Engineer: The target is a PEP-CTERM sorting domain-containing protein from Methylovulum: MFKPFKTVYTASVFTALMLLTPSSQAADFNYTFGGTVDSGLLLNETFSGSFSYSDLLLTHSGDESINLSTLSFNFLSTPFGLGDADITATADFLDGAFLGVNFSVGGFDPAFALVSGYGIGLLEAAYFSYDTRSGDSGLGSISYQQSNSVDEPVSIALFGIGLAGLGLSRRRAKNGWDQ

The starting binder is a 75-residue minibinder: MKLLVELPRPVSVFRKGKFYRVERAVLVEDDGKYRIFEKDEDNNIVTDLGEIPEETFKALKKYGYVIEDFEEEEE

How does it sit?

Analyst: Every structure and every gain or loss here is a computed estimate, with nothing measured. The binder's F14 and F19 lie against target strands, F14 around A111 to A113 and S129 to D131, and F19 on I87, N102, S104 and A113. Its I52 and P53 rest on target Y127, while its first helix runs along target I120 to A125. Binder R9 and K62 form salt bridges with target D63 and E124, respectively.

Engineer: Up, down, or flat: predicted binding after K to E at position 62?

Analyst: Up. This helix position gives up its salt bridge to target E124, leaving no steady contact, and binder Y63 loses its hydrogen bond to E124 too. Those losses don't explain the gain, but they suggest the pairing is dispensable. E62 goes into the parent sequence, the best design so far.

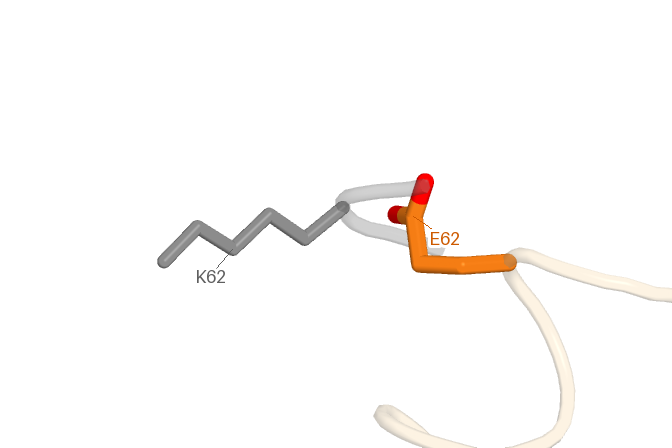
K to E at position 62, with the old binder laid onto the new pose, the old side chain gray, the new one orange, and no target residue (blue in these close-ups) near enough to draw. These views use one predicted model apiece and draw its polar contacts as dashes; some don't hold up in repeat predictions, and the text doesn't count them.

Engineer: How does V to A at position 11 fare against the parent sequence?

Analyst: It is predicted to fare worse. On the binder's second strand, valine only grazes target Y118, and alanine grazes Y118 and G119. Binder E55 also ends up near target D38. That repulsion may contribute, as may alanine's weaker preference for strands.

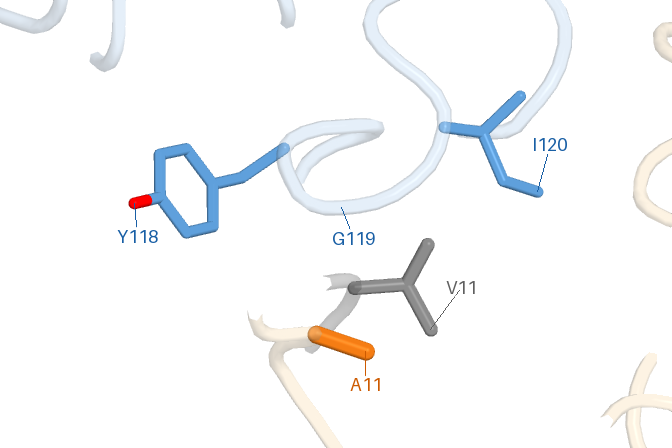
V to A at position 11, with target Y118, G119 and I120.

Engineer: Say we put in T to N at position 47. Gain, loss, or no real change?

Analyst: A predicted loss. Neither residue makes steady contact with the target, so the interface offers no explanation. Branched threonine may simply support this binder strand better.

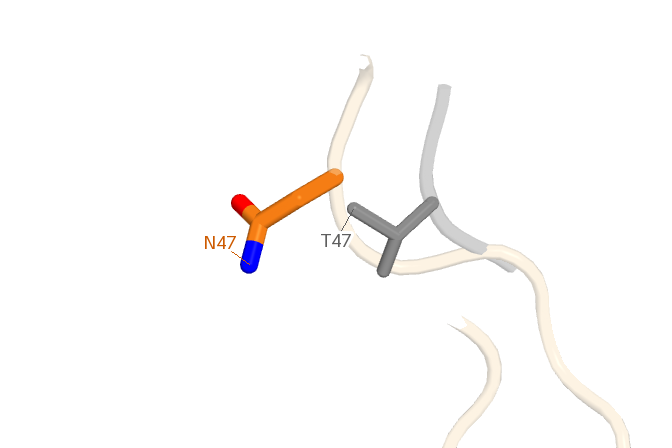
T to N at position 47, with no target residue near enough to draw.

Engineer: Is the variant with E to L at position 55 a stronger binder?

Analyst: No, it's modelled as weaker. Glutamate on the first helix brushes target E124 and S141, and leucine brushes only S141. Binder Y65 gains contact with target I120, yet that doesn't rescue it. Leucine probably finds little to bury itself against on this polar edge.

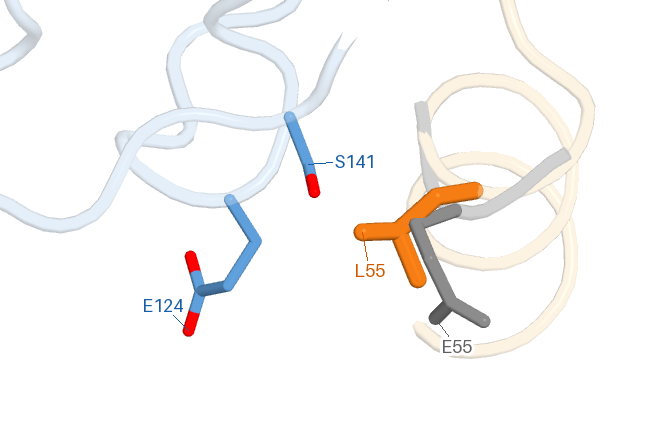
E to L at position 55, with target E124 and S141.

Engineer: Before I order K to R at position 16, R to I at 21 and A to P at 59, do they hurt binding?

Analyst: Yes, predicted binding suffers. Binder R16 keeps the hydrogen bond to target D131, and P59 meets E124 as alanine does. On the third strand, I21 loses arginine's contact with target Y118. That loss could matter, as could a proline straining the helix, but the round can't separate them.

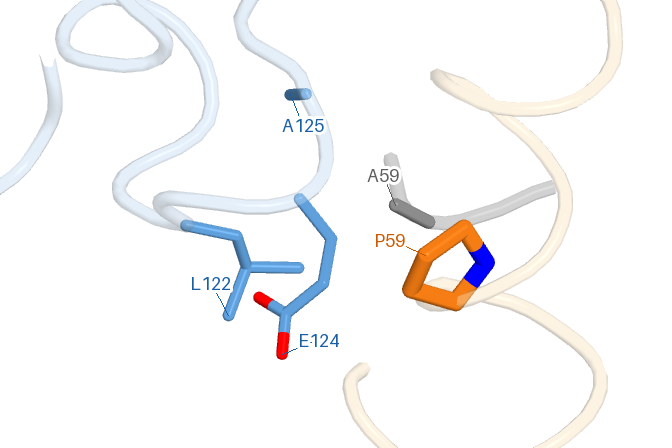
A to P at position 59, with target L122, E124 and A125.

Engineer: Up, down, or flat for P to W at position 53?

Analyst: Down, in the prediction. The loop proline nestles against target Y127 and L139, whereas tryptophan lies against S137 instead. Binder I52 also loses Y127, and A59 loses E124. The large ring seems not to fit the proline's spot, unsettling its neighbors.

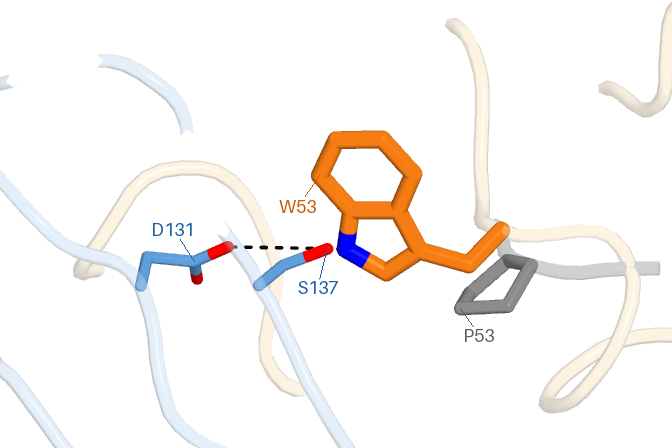
P to W at position 53, with the old binder laid onto the new pose and target D131 and S137 drawn.

Engineer: How do F to I at position 14, F to L at 19 and E to W at 51 compare with the parent sequence?

Analyst: Far worse, with no reliable pose predicted. In the parent, F14 covers target S104, F112, A113 and S129, and F19 covers I87, N102, S104, A113 and V115. Loop residue E51 just skims L139. Smaller aliphatic chains may fail to replace those flat rings, though the tryptophan could share the blame.

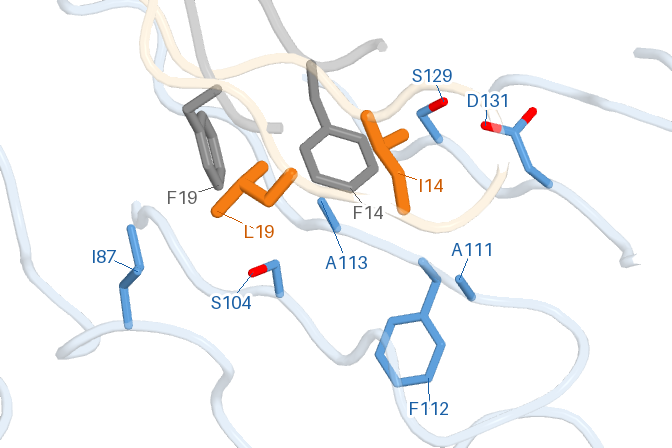
F to I at position 14 and F to L at 19, with target I87, S104, A111, F112, A113, S129 and D131.

Engineer: Say we make G to L at position 17, R to L at 21 and Y to W at 63. Gain or loss?

Analyst: A large predicted loss. Loop residue L17 rests against target D131 and hydrogen-bonds to it, where glycine hardly touches. But L21 loses target Y118, W63 keeps L122 without I120, and binder I52 loses Y127. One added anchor apparently can't offset these, and the loop may also need glycine's flexibility.

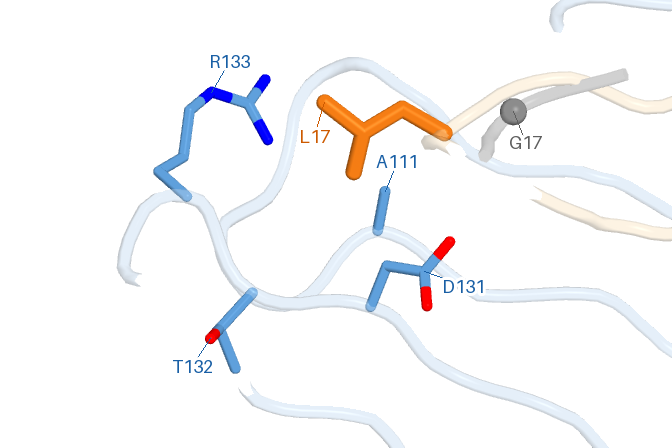
G to L at position 17, with target A111, D131, T132 and R133.

Engineer: Is Y to W at position 63, on its own, a stronger binder?

Analyst: No, it's predicted to be weaker. Tyrosine on the first helix touches both target I120 and L122, and tryptophan only L122. Reaching both of these hydrophobic loop residues seems to matter more than ring size. The drop is smaller than in the previous round, so the other swaps there probably add harm.

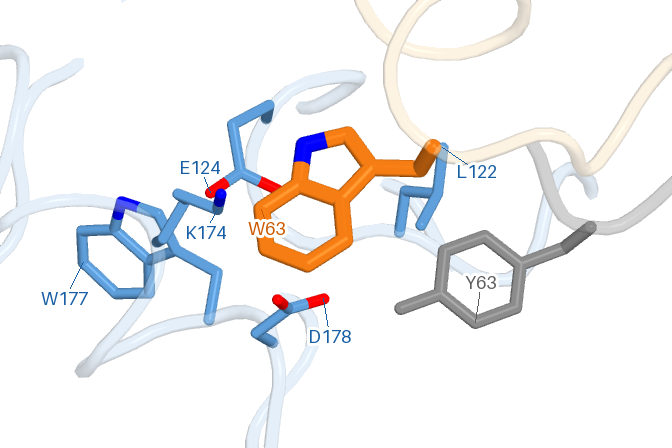
Y to W at position 63, with the old binder laid onto the new pose and target L122, E124, K174, W177 and D178 drawn.

Engineer: Before ordering P to F at position 10, K to R at 16 and P to Q at 53, do they hurt?

Analyst: Yes, binding is expected to suffer. Loop residue F10 turns light touches into packing on target Y118 and G119 and a backbone hydrogen bond with I120. R16 still holds D131. Q53 hydrogen-bonds to target D38 and S141 and lies on L139 and G140, but leaves Y127. Binder I52 loses Y127 too, R21 loses Y118, and T56 loses its bond to A125. The new contacts may be worth less than those displaced.

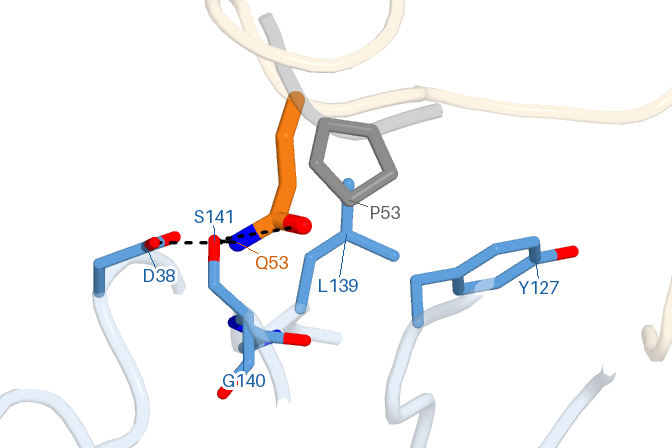
P to Q at position 53, with target D38, Y127, L139, G140 and S141.

Engineer: Up, down, or flat with R to Y at position 21, I to V at 52 and E to D at 55?

Analyst: Predicted down. Binder V52 stays on target Y127, and D55 gains a hydrogen bond to S141. However, Y21 only grazes Y118, and A59 loses E124. Arginine's long, flexible chain may reach Y118 better than a ring does, though no swap is isolated here.

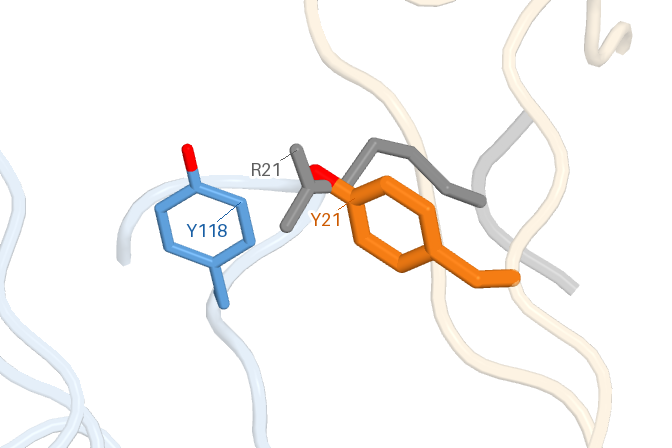
R to Y at position 21, with target Y118.

Engineer: How do V to Y at position 11, F to T at 14 and T to Y at 56 fare?

Analyst: Far worse, and the prediction settles on no trustworthy pose. The parent's V11 is peripheral, but F14 covers the target strands, and T56 on the helix hydrogen-bonds to the backbone of target A125. Losing the ring or crowding that short-range bond could each be responsible.

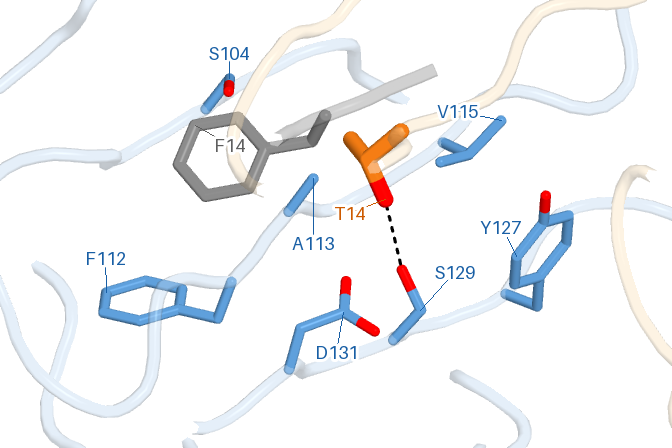
F to T at position 14, with target S104, F112, A113, V115, Y127, S129 and D131.

Engineer: Say we introduce F to E at position 19, R to Q at 21 and P to G at 53. Gain or loss?

Analyst: A heavy predicted loss, again without a dependable pose. These swaps remove the side chains resting on target I87 and V115, on Y118, and on Y127 and L139. Burying glutamate in the phenylalanine's place is probably costly, and glycine may loosen the loop.

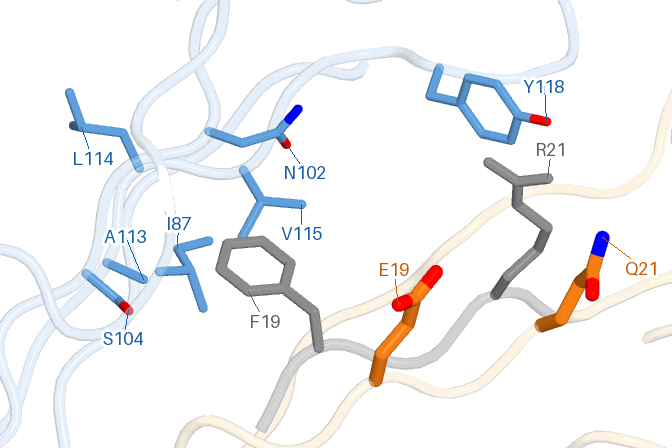
F to E at position 19 and R to Q at 21, laid onto the earlier design's pose, with target I87, N102, S104, A113, L114, V115 and Y118.

Engineer: Do L to R at position 7, R to K at 15 and F to Y at 19 make a stronger binder?

Analyst: No, a much weaker one by prediction, with its placement uncertain. The parent's loop residue L7 lies against target I120, while R15 only skims D131. A charge beside I120 may be unwelcome, or tyrosine's hydroxyl may not fit where F19 sits.

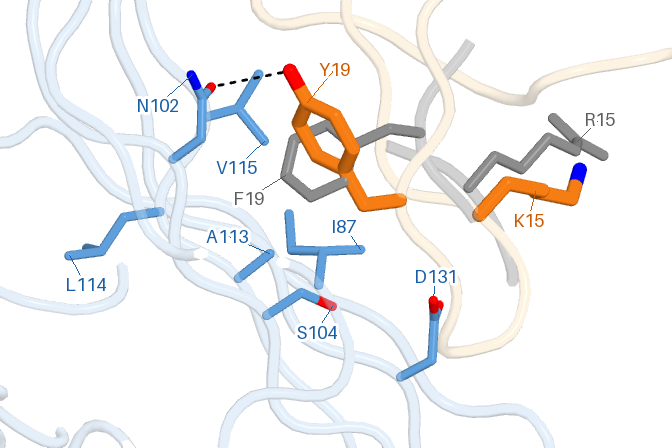
F to Y at position 19 and R to K at 15, with target I87, N102, S104, A113, L114, V115 and D131.

Engineer: Before I order V to E at position 13, F to H at 19 and A to N at 59, do they hurt?

Analyst: Yes, badly in the prediction, and no convincing pose emerges. In the parent, strand residue V13 brushes target V115 and Y127, F19 covers I87 and V115, and A59 meets E124. All three swaps make nonpolar positions polar, which plausibly makes them harder to bury.

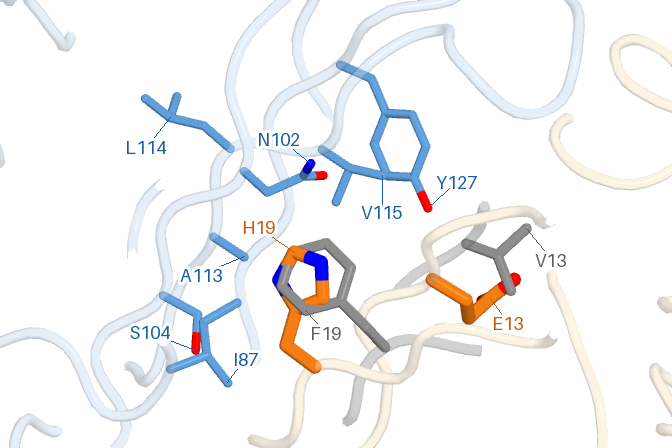
F to H at position 19 and V to E at 13, with target I87, N102, S104, A113, L114, V115 and Y127.

Engineer: Up, down, or flat after R to Q at position 9, L to M at 60 and Y to K at 63?

Analyst: Up, by a large predicted margin. Loop residue Q9 keeps contact with target G119 but drops arginine's hydrogen bond there, its contact with I120 and its salt bridge to target D63. M60 keeps I120 and leaves A125. K63 touches both I120 and L122, presumably through its hydrocarbon stem. Binder F19 loses A113, but A59 gains L122, and Y65 settles against G119 and hydrogen-bonds to its backbone. Flexible side chains may let the helix seat better on this loop, though no single swap can take the credit. All three join the parent sequence.

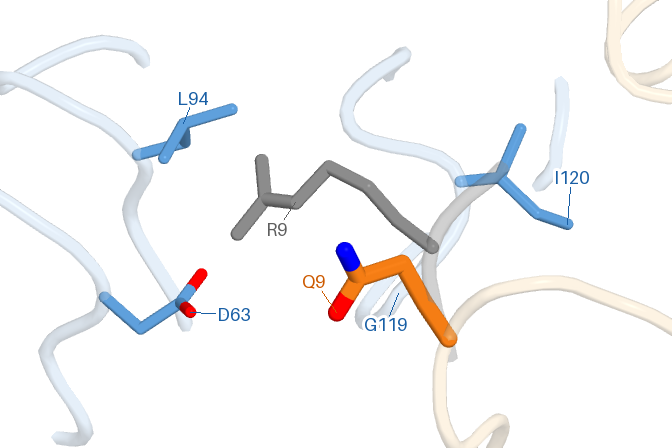
R to Q at position 9, with target D63, L94, G119 and I120.

Engineer: How do S to G at position 12, F to L at 14 and M to E at 60 fare against that parent?

Analyst: Far worse, as modelled. Strand residue G12 loses serine's light touches on target N102 and Y118. L14 covers much the same patch as phenylalanine, trading A111 for D131, and E60 puts a charge against I120. Binder V11 gains G119, and F19 trades V115 for A113. Meanwhile R21 loses the parent's salt bridge to target D92, and Y65 its bond to G119. Similar contacts with less suitable chemistry may explain the drop.

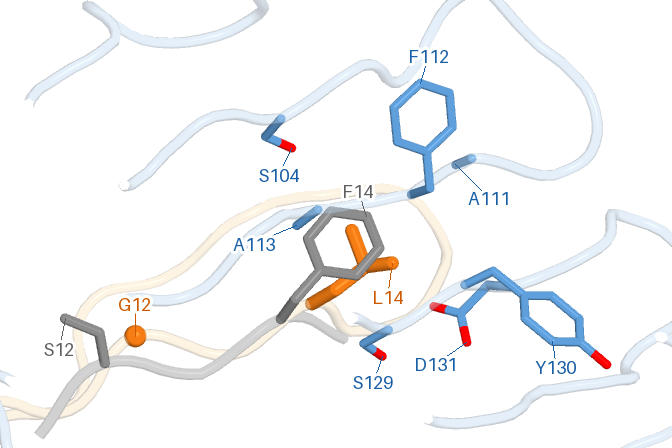
F to L at position 14 and S to G at 12, with target S104, A111, F112, A113, S129, Y130 and D131.

Engineer: Which design comes out best overall?

Analyst: The one carrying Q9, M60, E62 and K63, predicted to bind far better than the start, with a confident interface: MKLLVELPQPVSVFRKGKFYRVERAVLVEDDGKYRIFEKDEDNNIVTDLGEIPEETFKAMKEKGYVIEDFEEEEE

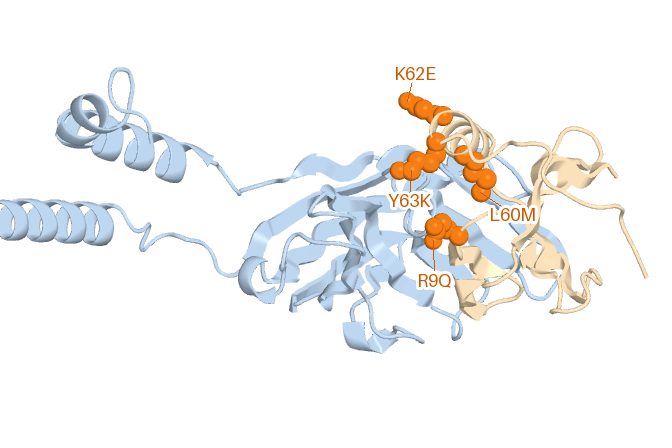
The whole final complex, with the target pale blue, the binder pale orange and side chains that differ from the start as orange spheres.

Engineer: So what does this target want from a binder?

Analyst: The predictions favor phenylalanines at binder positions 14 and 19 against the target's strands, and arginine at 21 reaching Y118 and D92, although these are only ever replaced alongside other swaps. They favor compact, nonpolar I52 and P53 on target Y127, and hydrogen bonds from binder K16 to D131, T56 to A125 and Y65 to G119. Along target I120 and L122, they favor small A59 and long, flexible M60 and K63. The starting salt bridges to target D63 and E124 appear expendable. They disfavor tryptophan at 53 or 63, alanine at 11, asparagine at 47 and leucine at 55, and, less certainly, new charges on nonpolar contact sites.